Target, an anti-sigma factor antagonist from Ichthyocystis: MGWTEGIEDGAYVVHLSDRLDGASASDFERVVTLVADGNHTKVILDMSDLMYISSAGLRVILLLGKKVRSMKGVLVLAALSNMVHEIFDVSGFLSLFPIANNLEEAKKICSDDGE

Starting nanobody (VHH): QVQLVESGGGLVQAGGSLRLSCAASGSIEDALKMGWYRQAPGKQRELVAAIALFGKIDYADSVKGRFTISRDNAKNTVYLQMNSLKPGDTAVYYCNLLLLRPDGTVDYWGQGTQVTVSS

Structure prediction before any mutation:
Amino acid sequence: MGWTEGIEDGAYVVHLSDRLDGASASDFERVVTLVADGNHTKVILDMSDLMYISSAGLRVILLLGKKVRSMKGVLVLAALSNMVHEIFDVSGFLSLFPIANNLEEAKKICSDDGE
Amino acid sequence: QVQLVESGGGLVQAGGSLRLSCAASGSIEDALKMGWYRQAPGKQRELVAAIALFGKIDYADSVKGRFTISRDNAKNTVYLQMNSLKPGDTAVYYCNLLLLRPDGTVDYWGQGTQVTVSS
């Protein structure tokens, strides 16, 4: 399982690891269900241990973001590596979500109800 | 492997219009970015317009308001509509596709199509 999750300081935090690609992206769709069933409106993806993401991975994160937005929540992306950041930049993905340098900054974004 | 074939270039008078097409041999739906570059004799290849997977569009300052990039995923084709053409737009126009691979990104390039704008 390439991710773990839990509540940290009032936010639903998902820790990604290794790769978010074809098979792991399909498994990650379960996070969309968990967010919906738990009514989590403050969601953080911690990408500090994420080494690779495919186009399938990008699309599943977009799916999660759309779900959180439909619940009037916020999805924050945290701790992108330089490689992942470049993939997000060239694909036009960076402008879709708030970006934080680390998990603690992401938690502040969620707690301050930043726009 | 993806092959890119440009078409729609030619000779046009200043103030005229051309529409370039770039047909890909495979699906473009998941390409990170597609775009058009141009190169005039004695100059470096420069970005003209790019459209990203999630819809971000970038234009060179020299073409803003005159050129429009678009894509049709069903036809695996990207377009460049060029209006109000100027002699300075004369160049070979190259289609580019940026794909994601497990260990990085790879660019694919077409062979280019000539656009010549006369006074």

The site combines target helix residues, including Ser55, Leu58, Arg59, Ile87, Val90, Ser91 and Phe93, with loop residues such as Arg19 and Tyr52. Numbering is sequential along each chain, not by an antibody scheme. All structures and binding effects here are computed, with nothing measured in the lab.

Round 1 makes I57P in CDR2 and L100N in CDR3. Binder Ile57 has no stable contact, while Leu100 rests against target Tyr52, Ser54 and Ile87. The pair scores above the start and becomes the baseline. Asn100 hydrogen bonds to the backbone of target Ile53, which a leucine side chain cannot do. That may explain the gain, though proline could also help by stiffening CDR2.

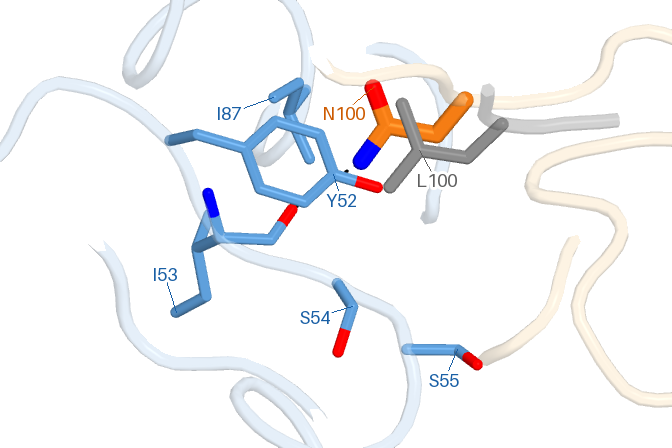
L100N near target Tyr52, Ile53 and Ile87, with the old side chain gray, the new one orange and target residues blue. Only one of the repeated predictions is pictured each time, with dashes for its possible hydrogen bonds; the text follows the consensus of the predictions, so the two can differ.

Round 2 tries A52M and N100M. Binder Ala52 sits against target Ser91, and Asn100 makes that backbone bond. The result scores far below the baseline. Met52 reaches target Gly92, but Met100 loses the hydrogen bond, and binder Pro102 leaves target Arg19 and Tyr52. Crowding at 52 and lost polarity at 100 are both plausible causes.

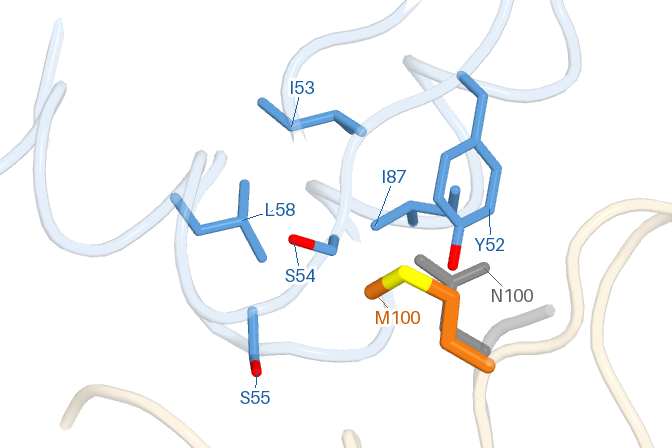
N100M beside target Tyr52, Ile53, Ser54 and Ile87.

Round 3 combines D30T, P102D and T105V. In CDR1, Asp30 bonds to target Ser55 and Arg59; in CDR3, Pro102 touches target Arg19 and Tyr52, and Thr105 has no lasting partner. Predicted binding is about unchanged, so the baseline stays. Asp102 forms a salt bridge with target Arg19 and Val105 meets target Glu86 and Ile87, but losing the Arg59 salt bridge may cancel those gains.

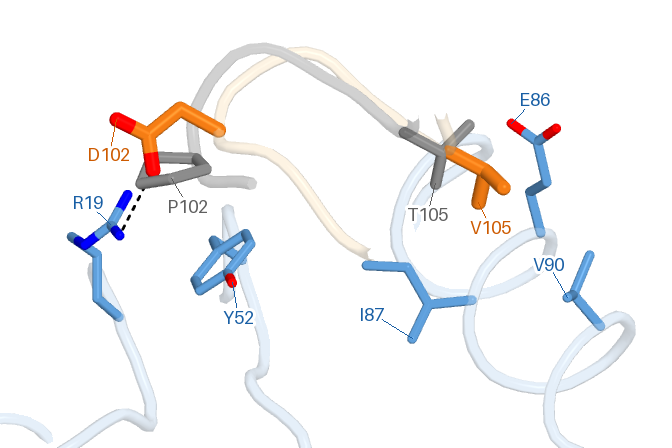
P102D and T105V with target Arg19, Glu86 and Ile87.

Round 4 pairs N100L with P102E, replacing the residues that contact target Ile53 and Arg19, respectively. This is predicted to impair binding. Glu102 gains a salt bridge to Arg19, perhaps too little to offset the lost backbone bond and proline packing.

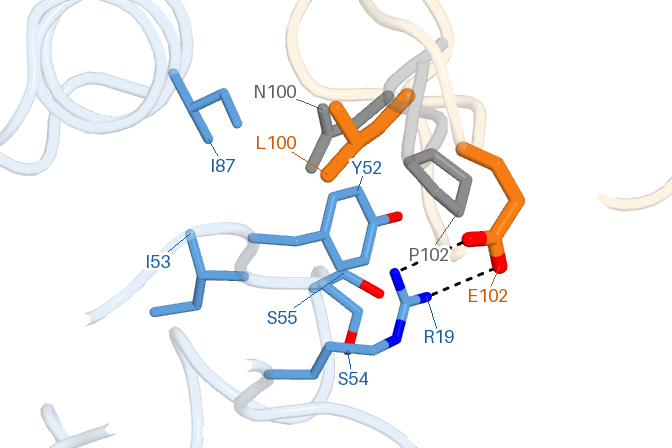
N100L and P102E with target Arg19, Tyr52 and Ile53.

Round 5 takes N100L with R101G. Binder Asn100 bonds to target Ile53, while Arg101 only grazes target Tyr52 and Met83. The design scores level with the baseline and is not kept. The Gly101 backbone bonds to Tyr52, possibly compensating for the bond that Leu100 gives up.

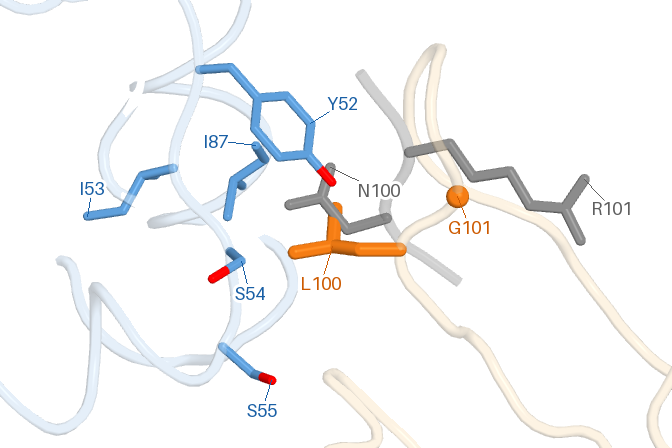
N100L and R101G near target Tyr52 and Ile53.

Round 6 makes A52Y, N100L and P102E, where the old residues contact target Ser91, Ile53 and Arg19, respectively. It scores far below the baseline. Binder Tyr52 makes only glancing contact, and binder Leu53 loses its backbone bond to Ser91. Only A52Y separates this from round 4, so the extra drop suggests that the ring disturbs how CDR2 seats.

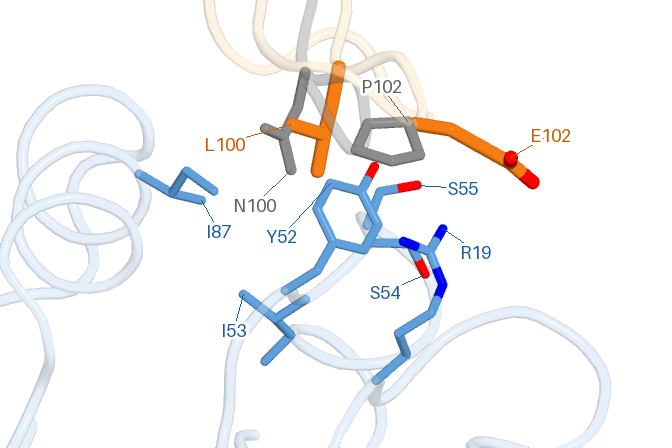
N100L and P102E beside target Arg19, Ser54 and Ile87.

Round 7 introduces F54M and P102M. Phe54 in CDR2 lies in a largely hydrophobic patch of target Leu58, Leu62, Ser91, Gly92, Phe93 and Leu96; Pro102 touches target Arg19 and Tyr52. The mutations are predicted to impair binding. Met54 loses contacts including Leu58 and Leu96, and Met102 keeps only Arg19. A flexible chain probably fills the patch less well than a ring.

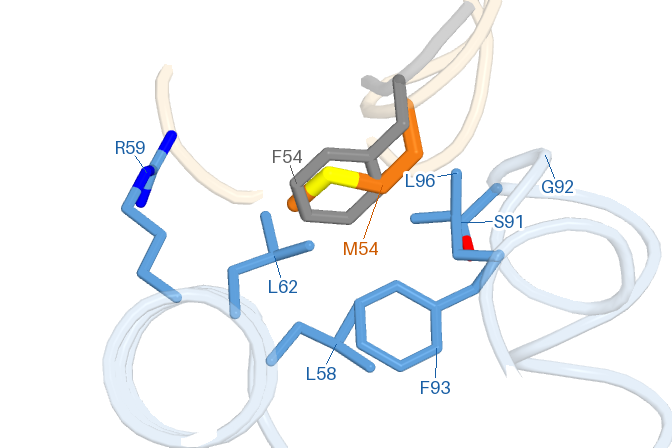
F54M among target Leu58, Leu62, Phe93 and Leu96.

Round 8 tests L32R, P102F and T105L. Leu32 in CDR1 leans on target Ile87, Val90 and Ser91, Pro102 meets target Arg19 and Tyr52, and Thr105 has no regular contact. This variant scores far below the baseline. It cannot be placed reliably on the target, so contacts offer no explanation, though putting a charge against a nonpolar surface is one suspect.

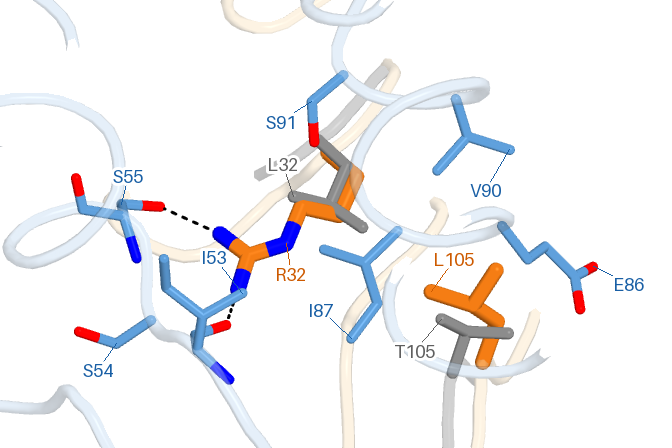
L32R and T105L with target Glu86, Ile87, Val90 and Ser91.

Round 9 makes R101T, P102D and T105V. Binder Arg101 brushes target Tyr52 and Met83, Pro102 lies against target Arg19 and Tyr52, and Thr105 lacks a steady partner. The trio is predicted to improve binding and is carried forward. Thr101 hardly engages, while the Arg19 salt bridge and Val105 packing from round 3 return. The difference from that round could come from keeping Asp30, replacing Arg101, or both.

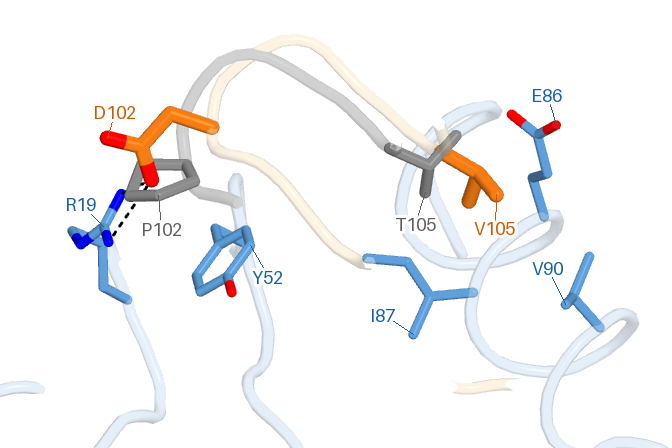
P102D and T105V near target Arg19, Glu86 and Ile87.

Round 10 couples F54M with G104N. Binder Phe54 occupies the hydrophobic patch, and Gly104 skims target Met83. The pair scores far below the new baseline. Met54 again misses target Leu58, and CDR3 loses its hold on target Arg19 and Glu86. Replacing glycine may distort that loop, adding to the cost of removing the ring.

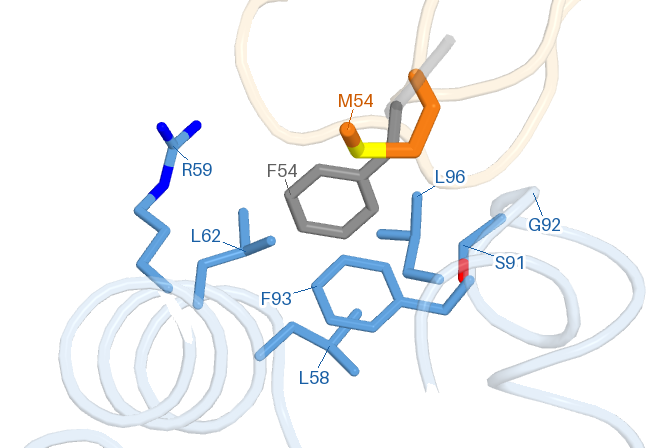
F54M facing target Leu58, Leu62, Gly92 and Phe93.

Round 11 brings D30Q and F54Q. Binder Asp30 now contacts target Ser55, and Phe54 covers the patch. A large impairment of binding is predicted. Gln30 preserves the Ser55 contacts, but Gln54 loses target Leu58 and Leu62, and the Arg19 salt bridge disappears. A polar amide seems a poor match for these leucines.

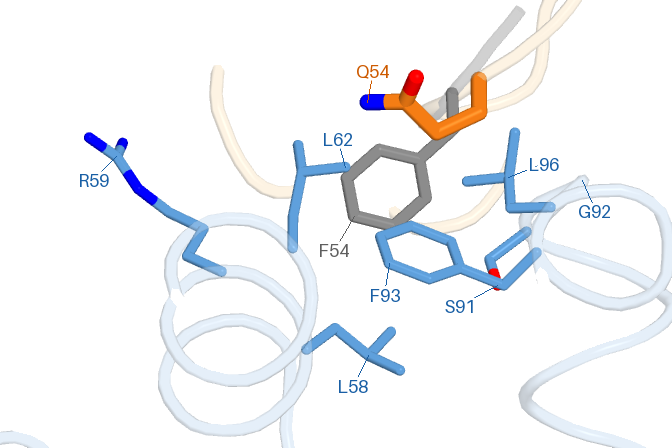
F54Q with target Leu58, Leu62, Phe93 and Leu96.

Round 12 applies D30N, F54L and D102N to residues that contact the target's Ser55, hydrophobic patch and Arg19, respectively. It scores far below the baseline. Asn30 keeps its contacts, Leu54 packs only against target Phe93, and Asn102 trades the salt bridge for a hydrogen bond. Hydrophobicity alone may be insufficient at 54, although the lost charges could contribute.

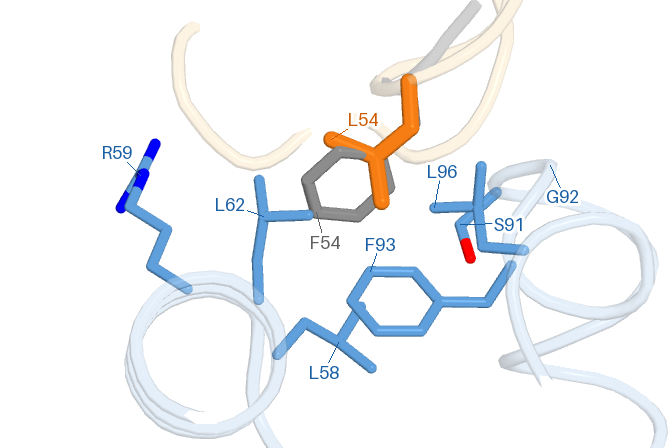
F54L beside target Leu58, Leu62 and Phe93.

Round 13 reverses round 1 with P57I and N100L. Binder Pro57 has no consistent contact, while Asn100 engages target Tyr52, Ile53 and Ile87. The reversal is predicted to impair binding severely, and no dependable binding pose emerges. Since Leu100 is tolerated alongside Gly101 in round 5, Pro57 may matter indirectly, through loop shape.

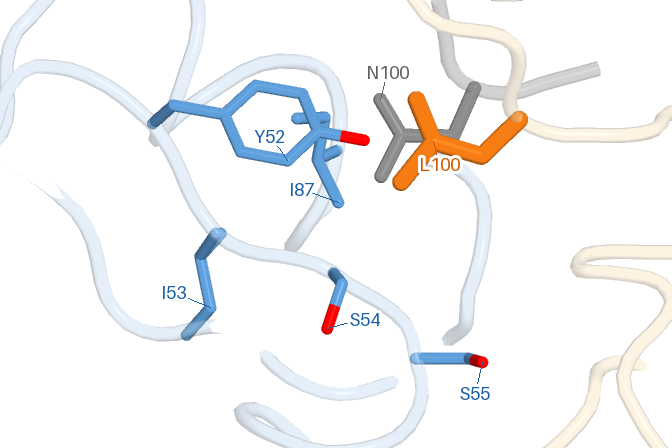
N100L near target Tyr52, Ile53 and Ile87.

Round 14 tries L32I and F54Y. Binder Leu32 touches target Ile87, Val90 and Ser91, and Phe54 sits in the patch. This design scores above the baseline and replaces it. Tyr54 retains the ring's contacts and adds target Gly92, while Ile32 lets go of Ile87. Binder Lys33 reaches Val90, and Asn100 gains a backbone bond to target Ser55. The benefit may lie in this wider reseating, and neither mutation can be credited alone.

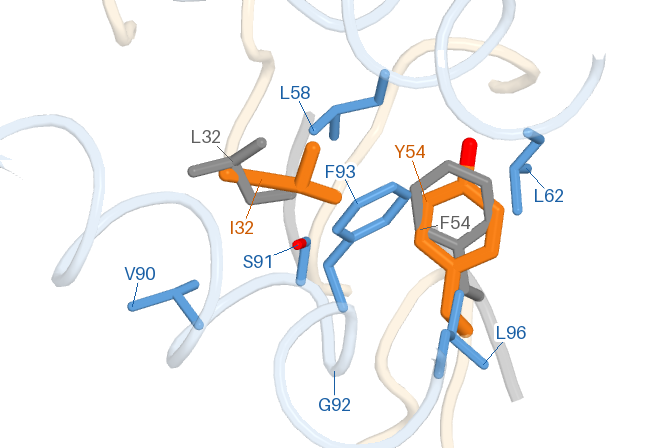
F54Y and L32I with target Leu58, Val90, Ser91 and Phe93.

Round 15 makes I32F and A52Q. Both old residues touch target Ser91, and Ile32 also meets target Val90. The outcome is a score far below the baseline. Both larger side chains gain contacts, including Gln52 bonds to the backbone of target Asp89 and Val90, yet Asn100 loses its bonds to target Ile53 and Ser55. The added bulk probably displaces CDR3, a reminder that local gains can cost contacts elsewhere.

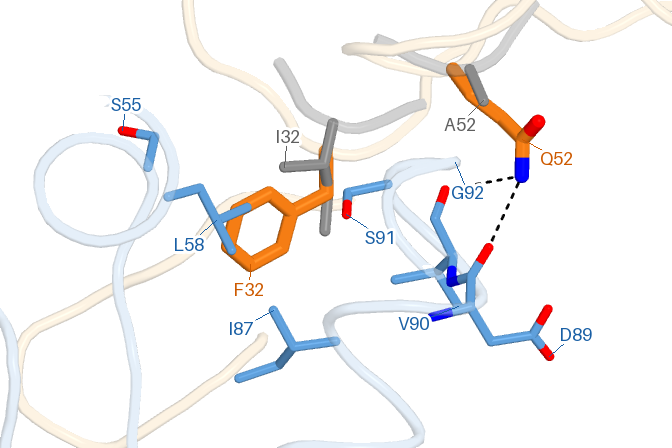
I32F and A52Q near target Ser55, Asp89, Val90 and Ser91.

Round 16 combines L53I and D107Q. Binder Leu53 shares a backbone bond with target Ser91, and Asp107 in CDR3 has no stable contact. The pair is predicted to improve binding and is kept. Binder Ile53 packs against Ser91 in place of that bond, and Gln107 still has no steady partner. These contacts do not clearly explain the gain.

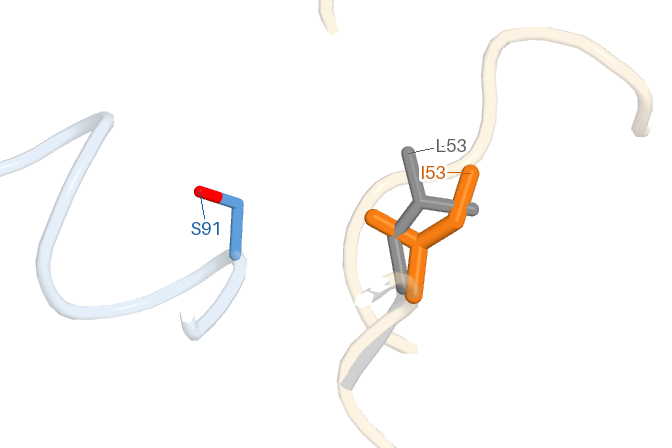
L53I beside target Ser91.

The round 16 design is the best overall and scores far above the start, with a confidently predicted interface. It carries L32I, L53I, F54Y, I57P, L100N, R101T, P102D, T105V and D107Q.

Final nanobody: QVQLVESGGGLVQAGGSLRLSCAASGSIEDAIKMGWYRQAPGKQRELVAAIAIYGKPDYADSVKGRFTISRDNAKNTVYLQMNSLKPGDTAVYYCNLLLNTDDGVVQYWGQGTQVTVSS

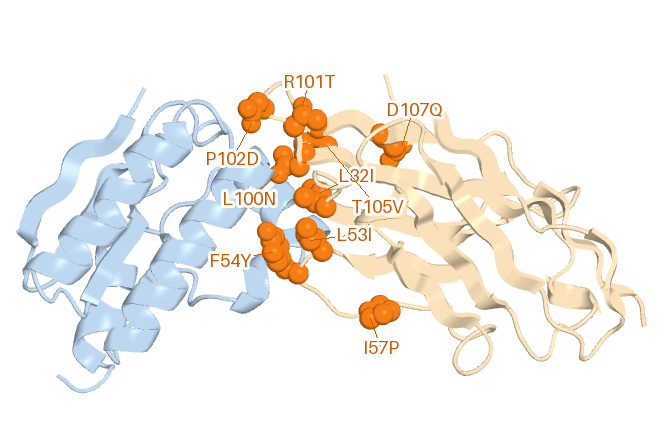
The whole final complex, with the target pale blue, the binder pale orange and side chains that differ from the start as orange spheres.

For this target, the predictions favor an aromatic residue at binder position 54, tyrosine in the best design, covering target Leu58, Leu62, Phe93 and Leu96 while its backbone bonds to Ser91. Around target Val90 and Ser91, they favor a small alanine at binder 52 and aliphatic side chains at 32 and 53, with Pro57 retained for possible structural support.

On the polar side, they favor binder Asn100 bonding to the target backbone at Ile53 and Ser55, Asp30 pairing with target Arg59, and Asp102 near target Arg19, where the final model shows hydrogen bonds rather than the earlier salt bridge. Binder Val105 adds packing on target Ile87. Because the mutations come in groups, the cautions are inferences, but the predictions argue against nonaromatic residues at binder 54, bulk at 52, a charge or large ring at 32, and changes that break Asn100's hydrogen bonds without replacing them.